User: Which surface of this bacterial tripartite tricarboxylate transporter substrate binding protein does the nanobody cover?

Target: GWTALAKARPDGYTIGATSQPSMVLVKALRGNVPFELGDFKYICNFQIDPLIWAVNKGSKFKSAADVVDFAKKNPGKLNVAGDGPQSNVQLQHLINEKTLAMKSNFVPYSGSGPALTALMGDQVDIALTTMSAAASHVESGRIVPLVMFYDEKIEGADVRSSKEVFGKAIPSAGTAMRGVAAPKNVDPKVAAALEKAFEEVTKNPEFKKQAKSLGLIIKFIGSKESQKLVEESNAIVEEYKSLF

Starting nanobody: QVQLQESGGGLVQAGGSLRLSCAASGRTFGILAMGWFRKAPGKEREFVAAIMSKVDDPYYADSVKGRFAFSRDNAKNTVYLQMNSLKPEDTAVYYCVAVASTSFNLRDPESYNYWGQGTQVTVSS

Predicted starting complex, target first:
């Protein structure tokens, strides 16, 4: 994957998929990773997948404010399902706890599926999960989204953002982003052409329709901003590193 | 859900020319590159040429550079390979190929999601 991309010739023949903040987390938290974040030219991101707090239908928590109030009054007693350890979900969980000044119990599962199963089986109080993983269960009414941890407006998203609910910005570094990169020294003209090609694909109505049916959010983020987001993600991950 | 149809193959004398065409149909919106591979008897599939969406300059294998010219007609979802100064070693089945993945190496046949049925090119000495 990323190691092979880092070592590939920068001749315009090779590109690779990226996943953020996963690349940053892997580099920061795992030993002997043979790539550097600077080994890549980040061409774009084209898909985002924000995290939400979700509750089982019939939960005593009717709002995100209820969740925060409970966690503050009962430190360590709120059980929050997440996916695997050292993940974007755990990162966002730690950010949420610090920013909202609350303490809870993070319960990692082997992925979003098991975490949501645990939520629907009342084994945990809430889940912190991606919008895409929750989409079918939200549509069916089995689970209810309380808040989305992403500040920008997302067309078609019915759940309120954390900024709307809490009146302050919460870093959204746990938001999953899919994109593409090339080796760092790729010809800038090739990089620009690739950026334009992916922008055109993301504007295609059939592409957007397919993504929507899977609960995926198409958002094109060009090369300069994608590079900045990697740098910002790295800074935040370093800030929270000791809490993992 | 992408179908690729080659045409234009045939028998030609060494030094001659052929023009291959490949029409793409179906759900073509996600195609990021189109190109040509060839398979000669007893040899592995070999990269010939490719062009990325929105890039004007094609990529060529060293063995065909200067002799083959790749072009495209975006309105018709069709690519062309003009093959000049043909040599007996150019004899092969030529496959039109397309990439619809966000991770690829244009030289790697495993990167290509879609393959045509192939068209035979035979260059007699």

Expert: It covers a loop and strand from target Arg9 to Ala17, which CDR3 pairs with backbone to backbone, and a largely helical patch around Ala193 to Gln210. Numbering is sequential along each chain, not by an antibody scheme. All structures and outcomes here are computed predictions, untested by experiment.

User: What does F29L+L106F do?

Expert: Binder Phe29 rests against target Asn204, Glu206, Phe207 and Gln210, and Leu106 against target Tyr13. The pair is predicted to be very damaging. No reliable pose emerges, so the cause is unclear.

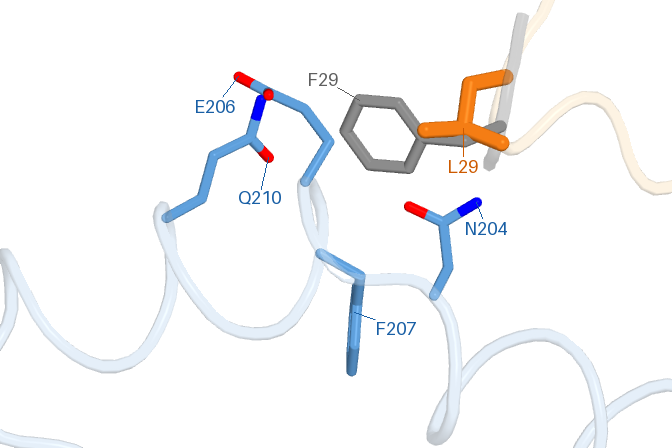
F29L, with the old side chain gray, the new one orange, and target Asn204, Glu206, Phe207 and Gln210 blue. In every panel, a dashed line is a polar contact in that particular model; some don't hold up in repeat predictions, and the text doesn't count them.

User: And F29Q+R107F?

Expert: Besides Phe29, this replaces Arg107, which salt-bridges target Asp11 and touches Tyr13 near Arg9. The variant greatly underperforms in silico and cannot be placed confidently. Losing both ring packing and a charge pair may explain that.

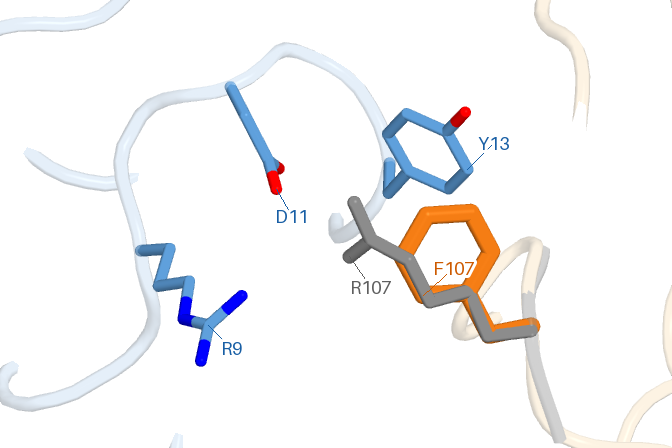
R107F overlaid on the earlier pose, beside target Arg9, Asp11 and Tyr13.

User: What about Y59Q+L106K?

Expert: Both old residues touch target Tyr13, and Tyr59 hydrogen-bonds to the target's Gly12 backbone. The model finds binding far less likely, with no dependable pose. Polar replacements may cover Tyr13 poorly.

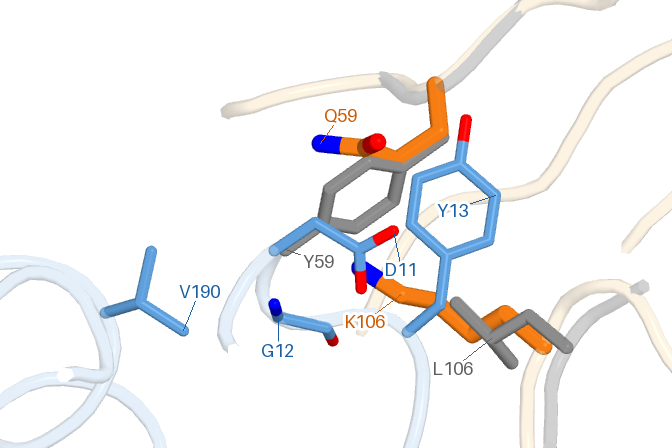
Y59Q+L106K overlaid on the earlier pose, near target Gly12 and Tyr13.

User: How does G30L+D108E fare?

Expert: Neither Gly30 nor Asp108 steadily touches the target. This pair outperforms the start in silico and becomes the running best. Leu30 grazes target Val201 and Phe207, Glu108 makes no lasting contact, and binder Arg27 gains a hydrogen bond to target Gln210. Added hydrophobic cover may help, though neither replacement is isolated.

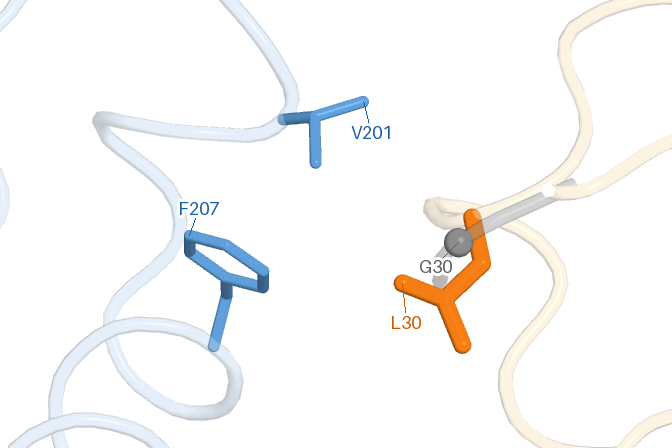
G30L beside target Val201 and Phe207.

User: What happens with Y59R+T102D?

Expert: Tyr59 lies against target Gly12 and Tyr13; Thr102 touches target Phe46 and Val180 and bonds to Ala17's backbone. The result is a poorer predicted binder. Arg59 bonds to the target's Asp11 backbone and Asp102 salt-bridges target Arg178, but burying a charge beside Phe46 and Phe198 may cost more than that repays.

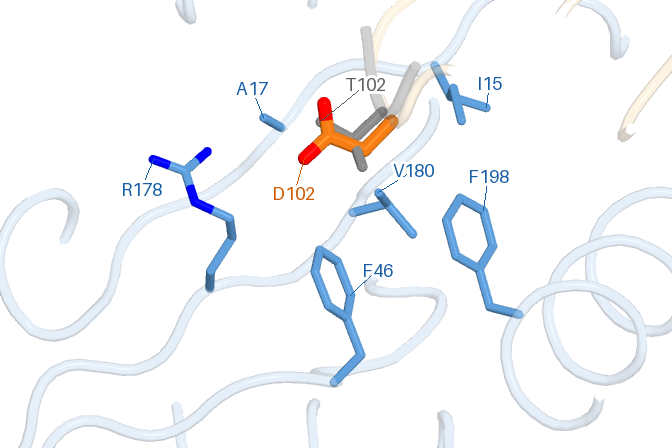
T102D among target Phe46, Arg178, Val180 and Phe198.

User: And F29L+R107Q?

Expert: Phe29 sits by target Phe207, while Arg107 pairs with target Asp11. Replacing them is predicted to be very harmful. No clear pose results; plausibly leucine covers less surface and neutral glutamine cannot replace the salt bridge.

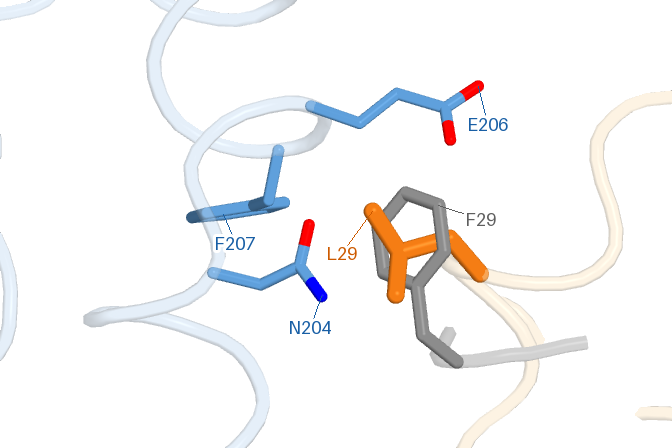
F29L beside target Asn204, Glu206 and Phe207.

User: What does L30I+S103E do?

Expert: Leu30 brushes target Val201 and Phe207, and Ser103 lies on target Gly16. The variant underperforms in silico. Ile30 packs more fully and Glu103 still meets Gly16, but binder Arg27 loses its bond to target Gln210. That loss, or glutamate crowding the strand, could be responsible.

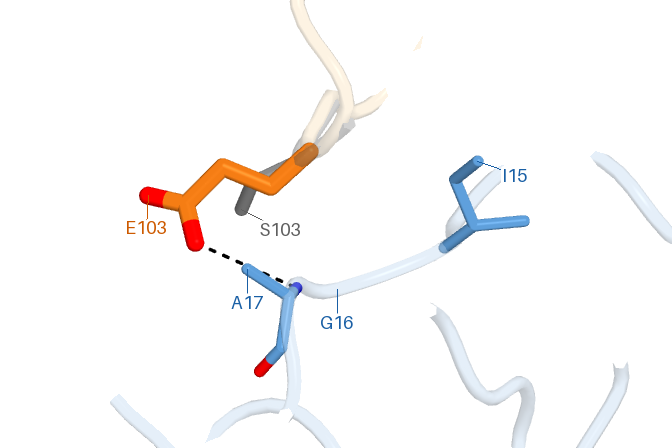
S103E beside target Ile15, Gly16 and Ala17.

User: How about S53R+V99T?

Expert: Ser53 only skims target Ala193 and Ala197, and Val99 has no stable contact. The pair is predicted to be advantageous and joins the running best. Arg53 lies across target Ala197 and salt-bridges Glu200, a plausible source of the gain, although Thr99 could contribute indirectly.

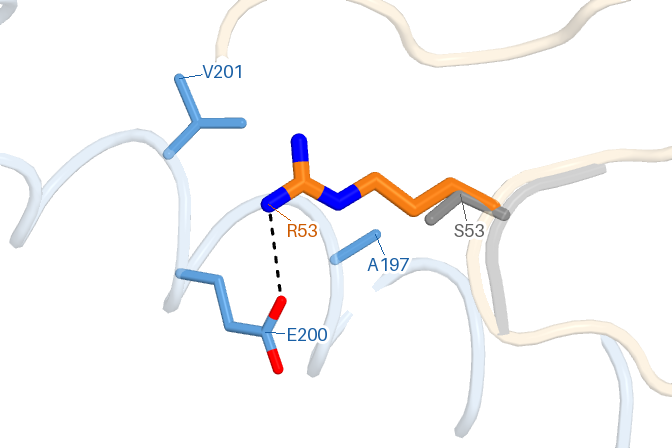
S53R beside target Ala197, Glu200 and Val201.

User: And M52Q+S103E?

Expert: Met52 touches target Gly12 and Leu194, and Ser103 meets target Gly16. This is a far poorer predicted binder, with no trustworthy pose. Glutamine may suit Leu194 badly, compounding any crowding from glutamate.

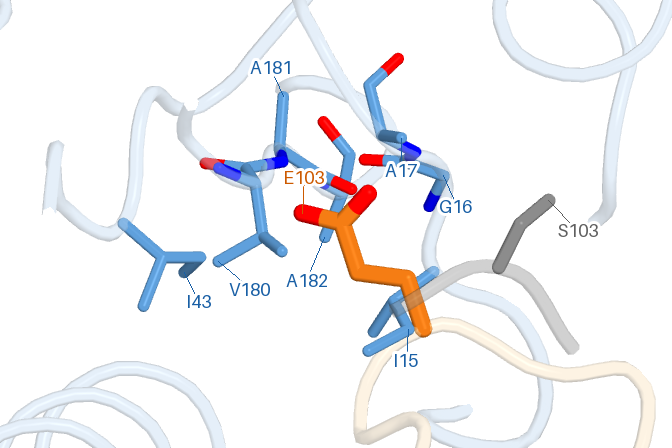
S103E overlaid on the earlier pose, near target Gly16, Ile43 and Val180.

User: What comes of K54I+T102Q?

Expert: Lys54 runs along target Ala193 and Ala197 to salt-bridge Glu200; Thr102 nestles against target Phe46, Val180 and Phe198. By the model, binding becomes much less likely. Placement is uncertain, but isoleucine forfeits the charge and glutamine may be too long.

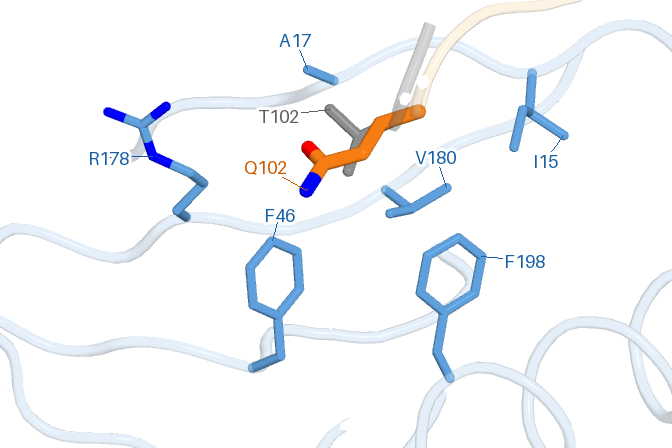
T102Q among target Ala17, Phe46, Val180 and Phe198.

User: What about D56P+Y112F?

Expert: Neither Asp56 nor Tyr112 holds a steady target contact. The pair is predicted to be helpful and enters the running best. The new residues make none either, so contacts do not explain the gain. Proline might stiffen CDR2.

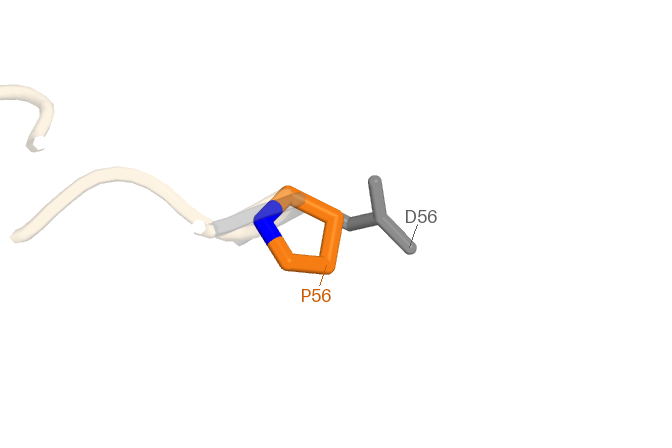
D56P, with no target residue close enough to draw.

User: How does F29I+R107D fare?

Expert: Phe29 leans on target Asn204, Glu206 and Phe207, and Arg107 pairs with target Asp11. The variant underperforms badly in silico, without a credible pose. Aspartate could repel Asp11, and isoleucine lacks the broad ring.

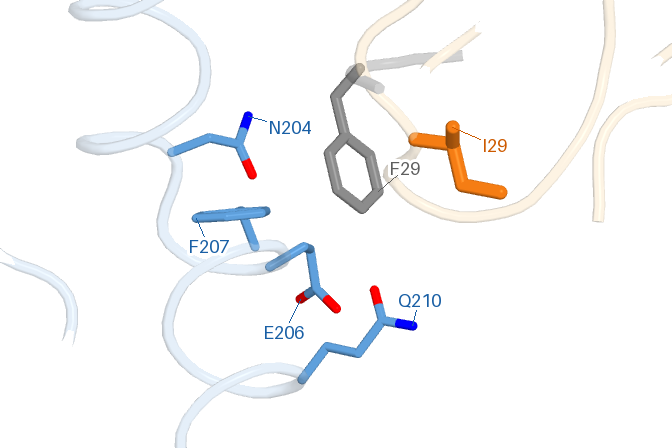
F29I overlaid on the earlier pose, near target Asn204, Glu206 and Phe207.

User: And K54Y+R107K?

Expert: Lys54 and Arg107 salt-bridge target Glu200 and Asp11, respectively. This round is predicted to be highly damaging. Tyr54 hydrogen-bonds to Glu200 and Lys107 still touches target Tyr13, but both salt bridges vanish. Positive charge alone seems insufficient at binder position 107, perhaps because lysine is shorter.

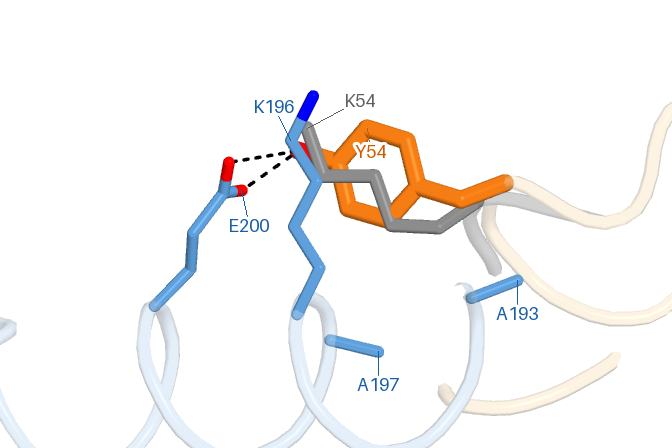
K54Y beside target Ala193, Lys196, Ala197 and Glu200.

User: What does S103G+L106P do?

Expert: Ser103 contacts target Gly16, and Leu106 shares a backbone hydrogen bond with target Tyr13. The design is far less likely to bind, by the model, and has no settled pose. Proline lacks an amide hydrogen and glycine adds flexibility, so either could upset strand pairing.

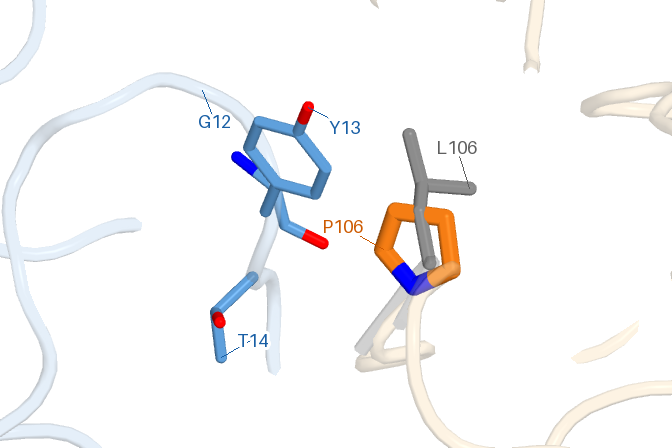
L106P overlaid on the earlier pose, beside target Gly12, Tyr13 and Thr14.

User: How about R53L+Y59R?

Expert: Arg53 pairs with target Glu200, while Tyr59 bonds to target Gly12 and touches Tyr13. Together the replacements are predicted to be very harmful. Leu53 merely grazes target Ala197, and Arg59 bonds to the target's Asp11 backbone instead. The lost salt bridge probably matters, though Y59R may share the blame.

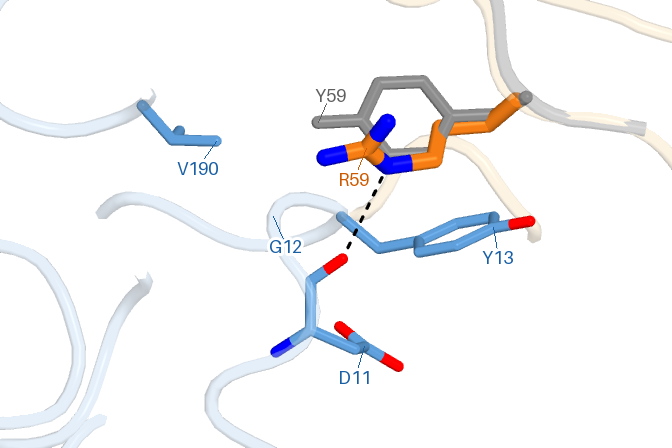
Y59R near target Asp11, Gly12 and Tyr13.

User: And T102L+F104V?

Expert: Thr102 and Phe104 form backbone bonds with target Ala17 and Ile15, respectively, and Phe104 also rests on Ile15. A much poorer predicted binder results. Both bonds persist, but binder Ser103 leaves target Gly16 and binder Asn105 loses its bond to target Thr14. Altered side-chain sizes may shift the strand.

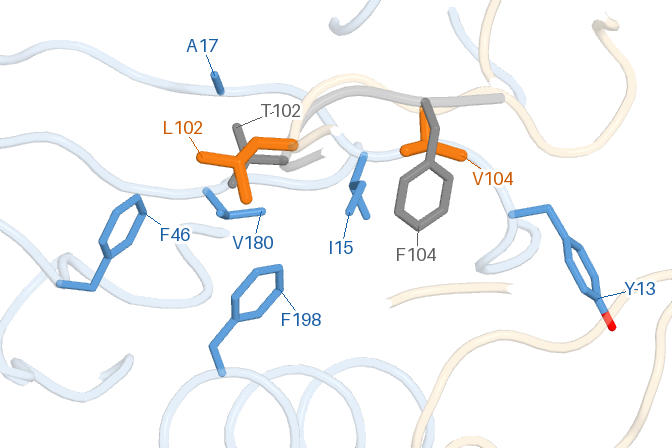
T102L+F104V among target Ile15, Ala17, Phe46 and Phe198.

User: What happens with K54F+T102I?

Expert: Lys54 salt-bridges target Glu200, and Thr102 bonds to target Ala17 beside Phe46. In silico, the variant falls far below the running best. Phe54 keeps the helix packing, but neither it nor binder Arg53 bridges to Glu200, and Ile102 loses the backbone bond. Extra hydrophobicity apparently cannot compensate.

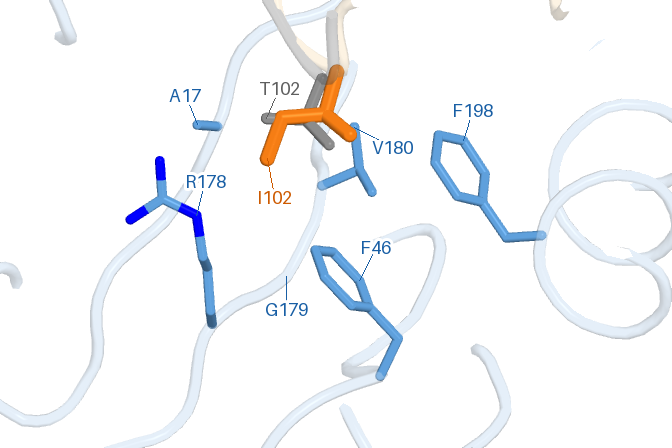
T102I among target Ala17, Phe46, Arg178 and Phe198.

User: Which design is best overall?

Expert: The one carrying G30L+S53R+D56P+V99T+D108E+Y112F, a far better predicted binder than the start, with a confidently modelled interface.

Sequence: QVQLQESGGGLVQAGGSLRLSCAASGRTFLILAMGWFRKAPGKEREFVAAIMRKVPDPYYADSVKGRFAFSRDNAKNTVYLQMNSLKPEDTAVYYCVATASTSFNLREPESFNYWGQGTQVTVSS

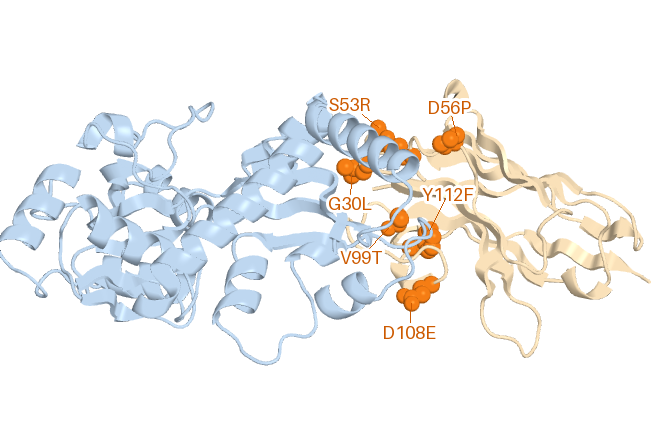
The final complex, with the target pale blue, the binder pale orange and the changed side chains as orange spheres.

User: What does this target want from a binder?

Expert: The predictions favor a CDR3 whose Thr102, Phe104 and Leu106 pair with the backbone of target Ala17, Ile15 and Tyr13, with compact side chains at binder positions 102 and 103. Around it, they favor aromatic Phe29 and hydrophobic Leu30 by target Phe207, Met52 on target Leu194, and Tyr59 on target Tyr13. Binder Arg53 and Lys54 supply positive charge for target Glu200, as Arg107 does for target Asp11.

Because replacements come in pairs, each individual preference is an inference. Still, the predictions argue against giving up those salt bridges, trading away the interface's aromatic rings, enlarging binder positions 102 or 103, or putting proline in the paired strand.